The target is a Knr4/Smi1-like domain-containing protein from an Acidobacteriota bacterium.

Target sequence: MTANTRNFQPNASASRQALASLRAGLPKRLPERYMAFLGRANGGEGFIGERYVRLWRAEELIEVNRGYNVTEFSPNLFLIGTDGGGEAYAFDVSANDPTVFEVPFIGMPSDARAIADSFDSFVAALNIQTEQGQ

Starting minibinder, 82 residues: SEEEKGLKALEKVLKLLNELEKEVDEEKEKKGKKIDKELRKKIVIIKIIKKMFKEGARGEGAFKRFVKDAEKFIEILEKILN

In silico complex, binder last:
Amino acid sequence: MTANTRNFQPNASASRQALASLRAGLPKRLPERYMAFLGRANGGEGFIGERYVRLWRAEELIEVNRGYNVTEFSPNLFLIGTDGGGEAYAFDVSANDPTVFEVPFIGMPSDARAIADSFDSFVAALNIQTEQGQ
Amino acid sequence: SEEEKGLKALEKVLKLLNELEKEVDEEKEKKGKKIDKELRKKIVIIKIIKKMFKEGARGEGAFKRFVKDAEKFIEILEKILN
């Protein structure tokens, strides 16, 4: 087993244009911590323990949320990724300090589960390698 | 084995999905280009399951997770098809 099979592999940073288009295309602001994350890592894929995590690129987010009909079924949720199966990762955009949820793609928002108290906690669980510690 | 059970469940998902697509295509022909709320829900569910299959094929752990969810997909599709 290689070390990379258990860690989240970030994509290169989102361009300023991609972030601007994302902001312009949404009726509500996304959490600043998430937008800052996209500026450092434009999504990626990997694992939290045995859980597969794919976070979508900024360029994909509007179309993915439209494609899953999120506004129609769950107007307060915004999807940011997938577990590779039937569950999405999401936050509640009506909250000032959004919890990260795991929620079924079909039947949302029913059965949503909080999996991190904040976006920062979620990112910490991804174990992203950003710098060697000293 | 658990893997054999999972793969058989995925085959059933694909069979049920094909049946639902057929039903949708027939309903579209009857209604012409008008799509009511119930038909749109079926179209969306087909789209969602196909997207999940694509994601399940993309990564080392994604397929394993997708296989574990196959029974959920069967239940959903069977309720829709009645």

Every structure and binding outcome here is a computational prediction, not a measurement.

The first mutant is R40Y, in the binder's second helix, where Arg40 forms a salt bridge with the target's Glu72. Swapping in tyrosine is predicted to give a much stronger binder. Tyr40 hydrogen-bonds to the same glutamate and also rests against it, so the ring probably adds a snug fit while preserving a polar link. This mutant becomes the reference, the design that later swaps build on and are judged against.

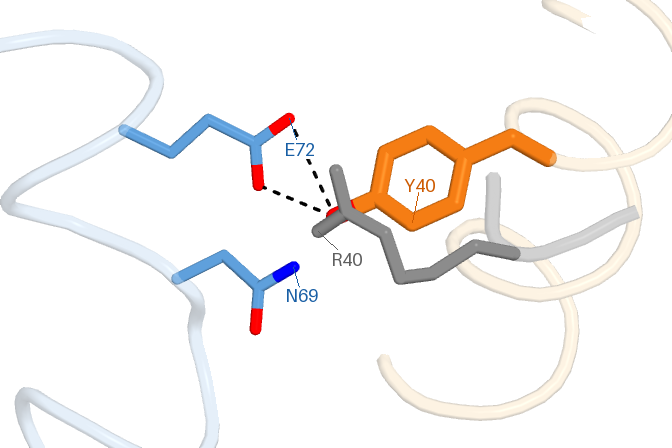
R40Y beside target Asn69 and Glu72, with the old side chain in gray, the new one in orange and target residues in blue. Only one of the repeated predictions is pictured each time, with dashes for its possible hydrogen bonds; the text follows the consensus of the predictions, so the two can differ.

M52F changes a helix 2 methionine nestled among the target's Tyr68, Gly86, Phe105 and Ile106. Relative to the reference, it makes a far poorer predicted binder. No reliable binding arrangement emerges. A flexible methionine may fit this hydrophobic patch in a way that a rigid ring cannot.

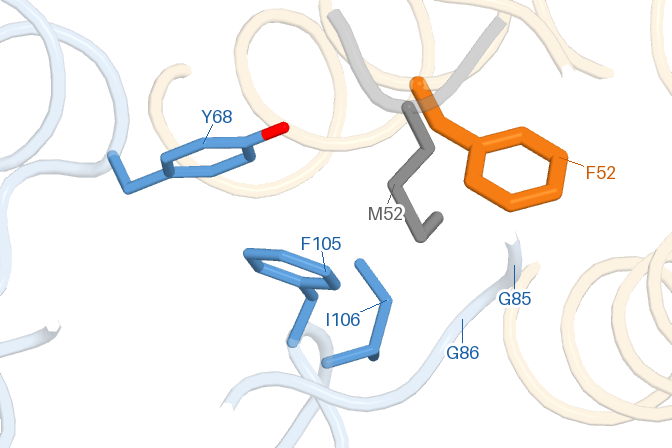
M52F among target Tyr68, Gly85, Gly86, Phe105 and Ile106.

Next come K47A, E55A and F66L. On helix 2, Lys47 contacts target Gly67 and Asn69, while Glu55 pairs with target Arg54 and hydrogen-bonds to Trp56. On helix 3, Phe66 covers target Gly85. Grafting these swaps onto the reference greatly loosens its modelled grip. The binder's placement becomes uncertain, plausibly because polar anchors are gone, though no single swap can be blamed.

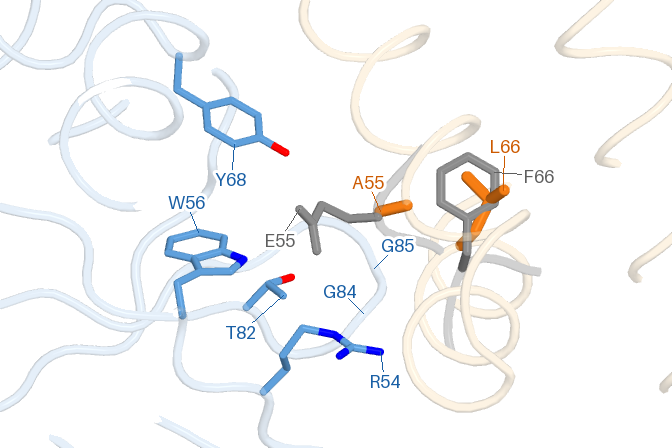
E55A and F66L laid onto the reference pose, near target Arg54, Trp56 and Gly85.

D69S alters a helix 3 aspartate that hydrogen-bonds to the backbone of target Gly86 and sits near the like-charged Asp83. We'd expect this mutant to bind much more weakly than the reference. Ser69 touches target Gly85 but loses the hydrogen bond, which seems to be worth more than relief from charge repulsion.

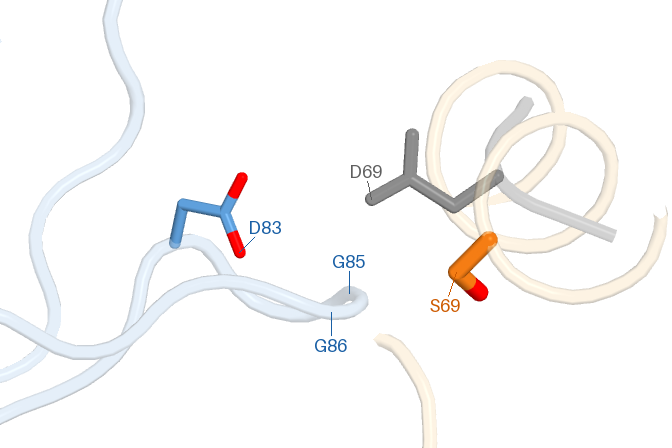
D69S with target Asp83, Gly85 and Gly86.

Y40F, K47M and R65A replace the binder's partners for target Glu72, Asn69 and Asp83, respectively, the last a salt bridge from helix 3. In the prediction, the trio appears highly detrimental to binding. There is no trustworthy pose to inspect, but each swap removes a bonding polar group, a likely cost.

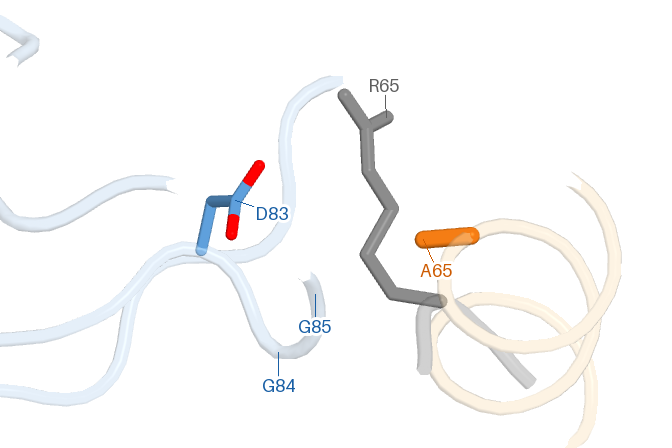
R65A with target Asp83, Gly84 and Gly85.

Another mutant combines K51R, G61L and F73I. Lys51 on helix 2 lies along target Val64, Gly67 and Tyr68. On helix 3, Gly61 grazes target Phe47 and Tyr52, and Phe73 covers target Gly86. These swaps are expected to leave a much weaker binder. Arg51 gains a salt bridge to target Glu63 and Leu61 settles against both aromatic rings, but Ile73 has no lasting contact, and binder Met52 also leaves Gly86. Uncovering that glycine may outweigh the gains.

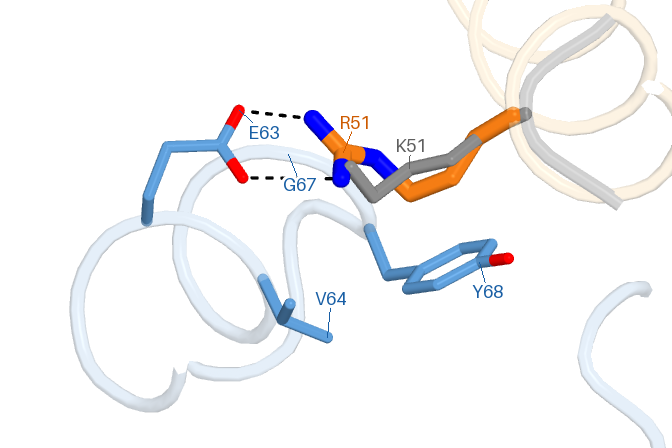
K51R with target Glu63, Val64, Gly67 and Tyr68.

K51S, R58Q and K72L change Lys51 again, along with Arg58 on helix 2, which pairs with target Glu60 and leans on Arg54, and Lys72 on helix 3, which brushes target Glu87. Against the reference, the result is a far poorer binder by prediction. It finds no convincing position, perhaps because it gives up both lysine's long stem at 51 and the salt bridge at 58.

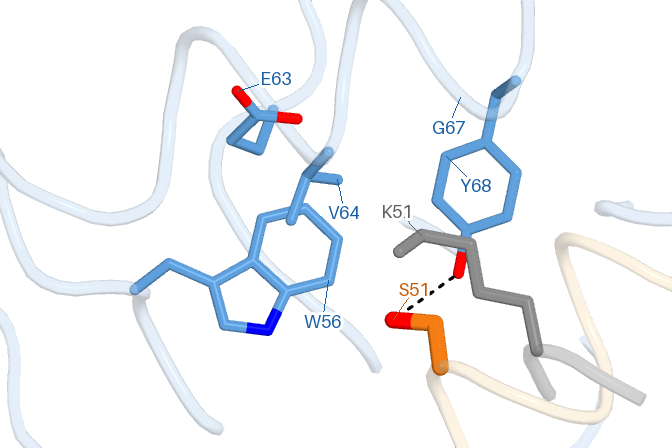
K51S with target Trp56, Val64, Gly67 and Tyr68.

Y40R, K51N and K72D restore the original arginine opposite target Glu72 and replace the lysines near target Tyr68 and Glu87. Adding them sharply weakens the computed grip. Arg40 regains its salt bridge, Asn51 reaches only Tyr68, and Asp72 holds nothing steadily. Undoing the helpful tyrosine probably explains part of the drop.

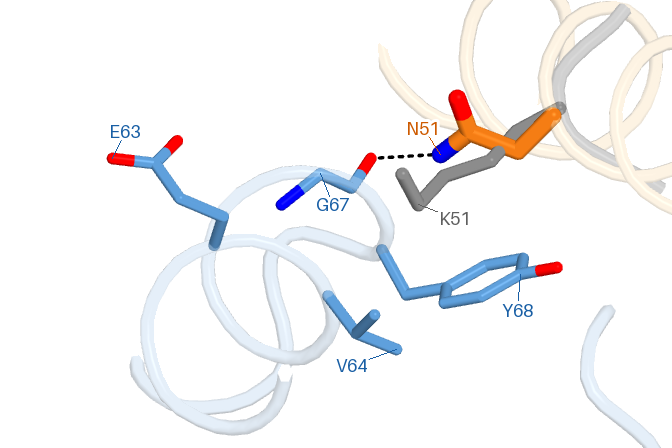
K51N with target Glu63, Val64, Gly67 and Tyr68.

K47E reverses the charge of the binder lysine that rests on target Gly67 and hydrogen-bonds to Asn69. Binding is expected to fall far below the reference's. Glu47 keeps neither contact, suggesting that this spot needs lysine's reach and its ability to donate a hydrogen bond.

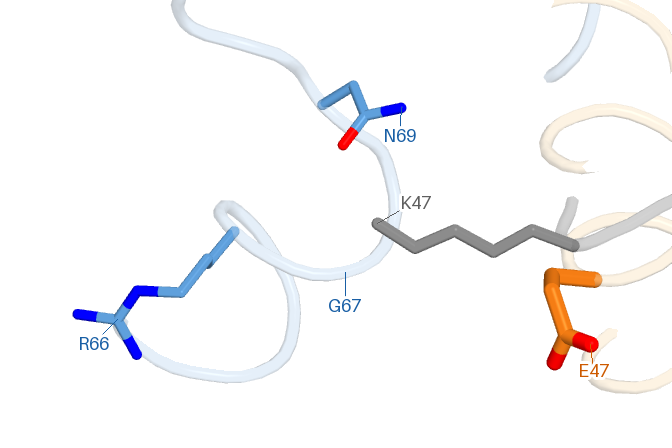
K47E with target Arg66, Gly67 and Asn69.

E55R reverses another charge. Binder Glu55 bonds with target Arg54 and Trp56, though it also sits near the acidic Glu60. As modelled, the swap appears very harmful to binding. No dependable complex forms, and a likely reason is that arginine turns attraction to Arg54 into repulsion.

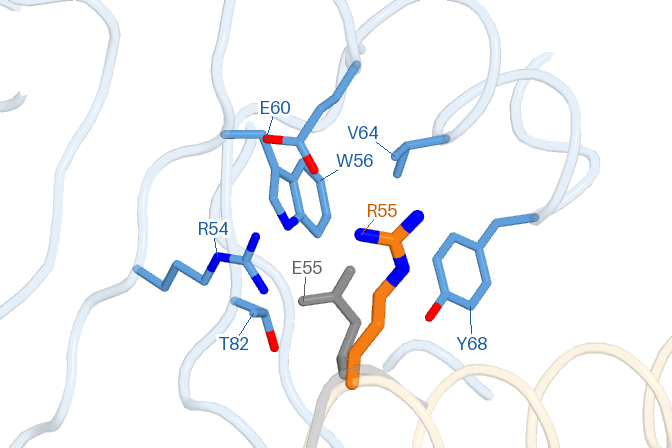
E55R with target Arg54, Trp56, Glu60 and Tyr68.

E55Q, F66W and F73M alter that same glutamate and the two binder phenylalanines over target Gly85 and Gly86. Swapping them in yields a much weaker predicted binder. Gln55 touches target Trp56 and hydrogen-bonds to Tyr68 but cannot form the salt bridge. Trp66 stays on Gly85, while Met73 loses steady contact. Either the missing charge or the missing ring at 73 could be responsible.

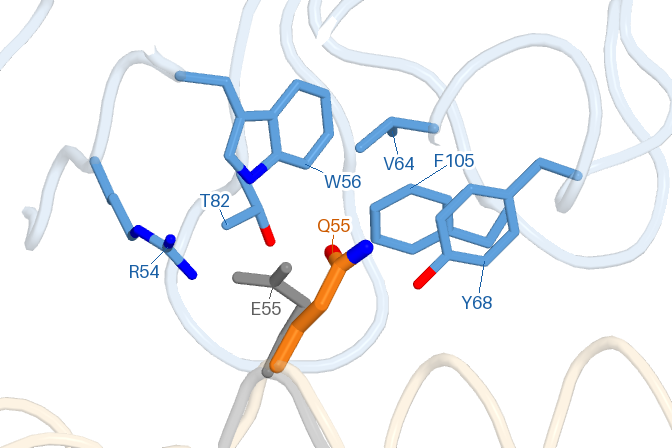
E55Q with target Arg54, Trp56 and Tyr68.

E55L, R65Q and F73L replace the binder's salt-bridge partners for target Arg54 and Asp83, plus the ring over target Gly86. Compared with the reference, this is computed to be a far poorer binder. Its docking is unresolved, which would fit the loss of charge pairs that help orient the helices.

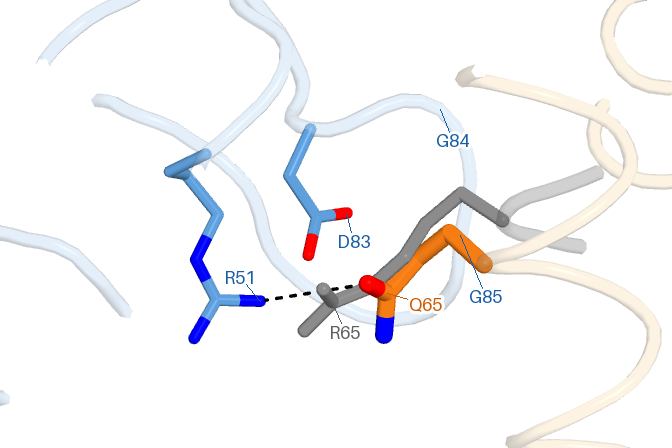
R65Q with target Arg51, Asp83, Gly84 and Gly85.

K51R, R58F and A62V involve the lysine along target Tyr68, the arginine paired with target Glu60, and a helix 3 alanine against target Tyr52. Grafting them on loosens the predicted grip considerably. Arg51 again reaches target Glu63 and Val62 touches target Phe47 and Tyr52, but Phe58 finds no stable partner. The additions apparently cannot offset losses that include Arg58's salt bridge and binder Met52's contact with target Ile106.

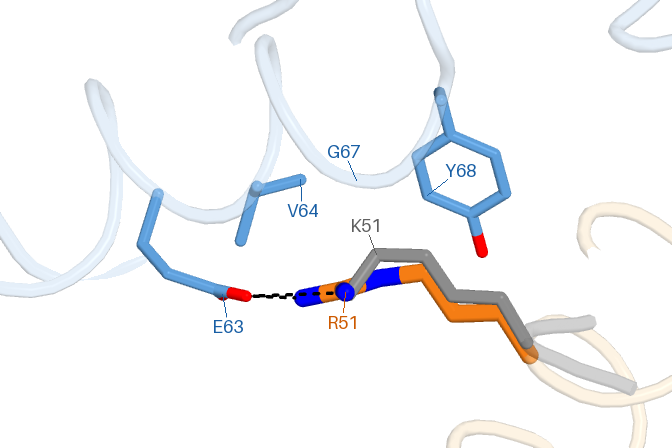
K51R beside target Glu63, Val64, Gly67 and Tyr68.

K5R, I48T and G61Y span all three helices. Lys5 has no regular target contact, Ile48 sits against target Tyr68, Phe105 and Ile106, and Gly61 only skims target Phe47 and Tyr52. For this mutant, we'd expect much stronger binding than the reference's. Arg5 remains uninvolved, Thr48 keeps the same neighbours, and Tyr61 lies against target Met1, Phe47 and Tyr52. Backbone hydrogen bonds also appear, linking binder Met52 with target Tyr68 and binder Glu55 with target Arg54. The new aromatic packing is an appealing explanation, but the swaps are not tested separately. All three carry forward, alongside Tyr40, as the new reference.

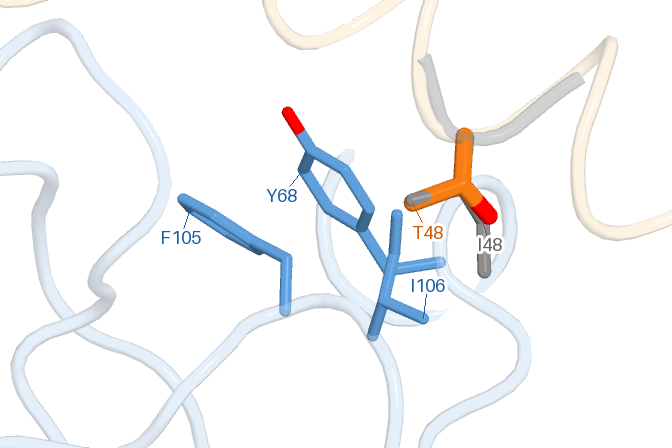
I48T with target Tyr68, Phe105 and Ile106.

K51L, M52L and E55I rework the stretch of helix 2 that meets target Tyr68, Phe105 and Arg54. The combination appears severely detrimental to predicted binding. The binder shifts: Leu51 moves onto target Phe105, Leu52 onto Gly84 and Gly85, and Ile55 hardly reaches Arg54. Binder Tyr40 also loses target Glu72. An oilier face may lack the specific interactions that keep the helix in register.

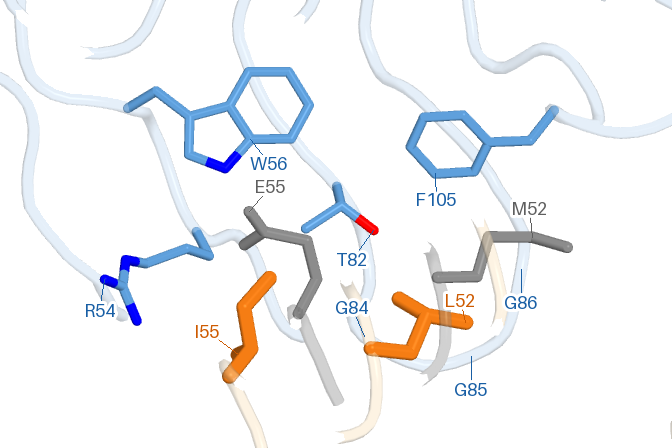
M52L and E55I with target Arg54, Trp56, Gly84, Gly85 and Phe105.

A62Q lengthens the small binder side chain that touches target Tyr52. The swap is predicted to leave a far weaker binder. Gln62 makes hydrogen bonds to target Glu45 and Tyr52, but the backbone bonds involving binder Met52 and Glu55 vanish, as does Glu55's bond to target Trp56. The extra bulk probably nudges helix 2 out of its best fit.

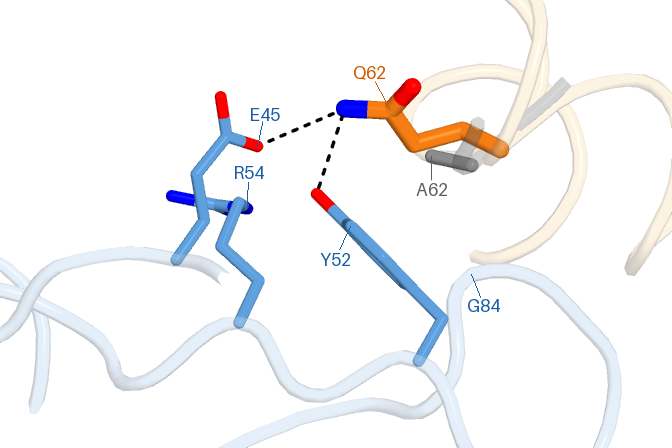
A62Q with target Glu45, Tyr52, Arg54 and Gly84.

Y61T, R65T and D69V run along helix 3, replacing the ring on target Phe47 and Tyr52, the salt bridge to Asp83 and the hydrogen bond to Gly86. Relative to the reference, they make a much poorer modelled binder. It cannot be placed with confidence, presumably because short, branched side chains reproduce little of that hold.

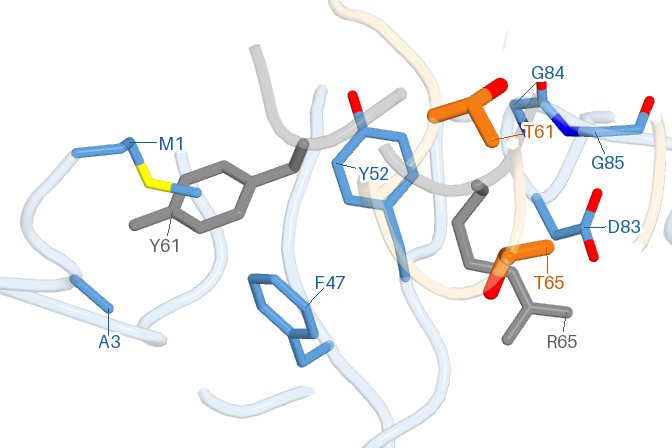
Y61T and R65T laid onto the reference pose, near target Met1, Phe47, Tyr52 and Asp83.

K64R changes a helix 3 lysine with no persistent target contact. Grafting it onto the reference leaves the predicted grip about the same. Arg64 is likewise unengaged. Binder Tyr61 loses touch with target Met1, which suggests that contact matters little. The swap is not kept.

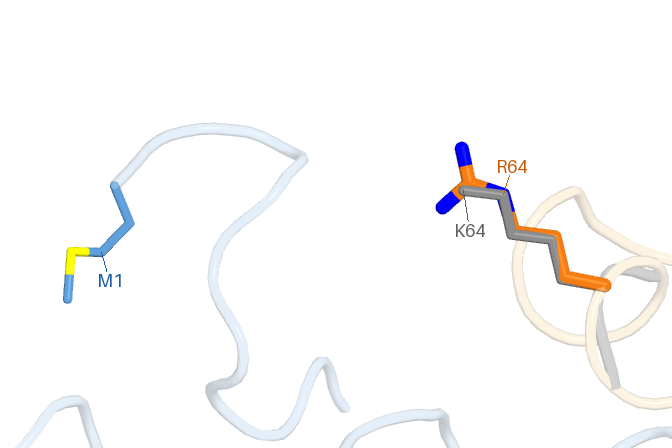
K64R with target Met1.

The best design overall carries K5R, R40Y, I48T and G61Y. It is predicted to bind far better than the starting design, with a confidently modelled interface.

Final sequence: SEEERGLKALEKVLKLLNELEKEVDEEKEKKGKKIDKELYKKIVIIKTIKKMFKEGARGEYAFKRFVKDAEKFIEILEKILN

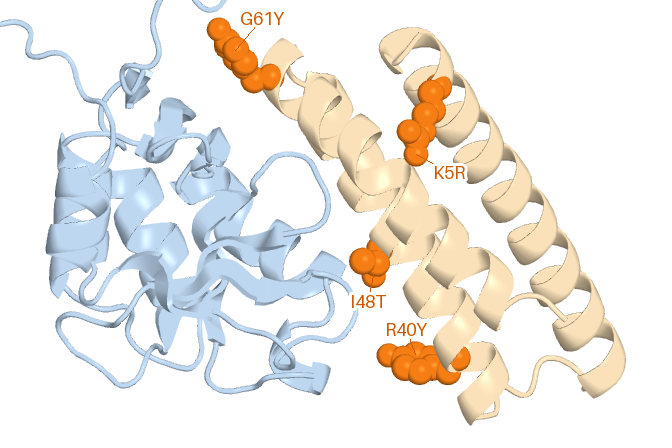
The final complex, with the target in pale blue, the binder in pale orange and side chains changed from the start as orange spheres.

The predictions favor a binder that covers the target's Tyr68, Phe105 and Ile106 and surrounds them with well-placed polar links. On helix 2, that means a flexible methionine at 52, with threonine accepted at 48. Tyrosine at 40 suits target Glu72, lysine at 47 reaches target Asn69, and glutamate at 55 engages target Arg54 and Trp56. Binder Lys51 and Arg58 also look worth keeping, though they are only changed in combinations.

On helix 3, the predictions favor a small alanine at 62 and an aspartate at 69 to bond with the backbone of target Gly86. Evidence from combined swaps supports tyrosine at 61 against target Phe47 and Tyr52, arginine at 65 for target Asp83, and phenylalanines at 66 and 73 over the target's glycine loop.

The changes to avoid are a rigid ring at binder position 52, charge reversals at 47 or 55, extra bulk at 62, and trading polar anchors for hydrophobic side chains. In these models, a new contact is a poor bargain when it disturbs the ones already holding the helices in place.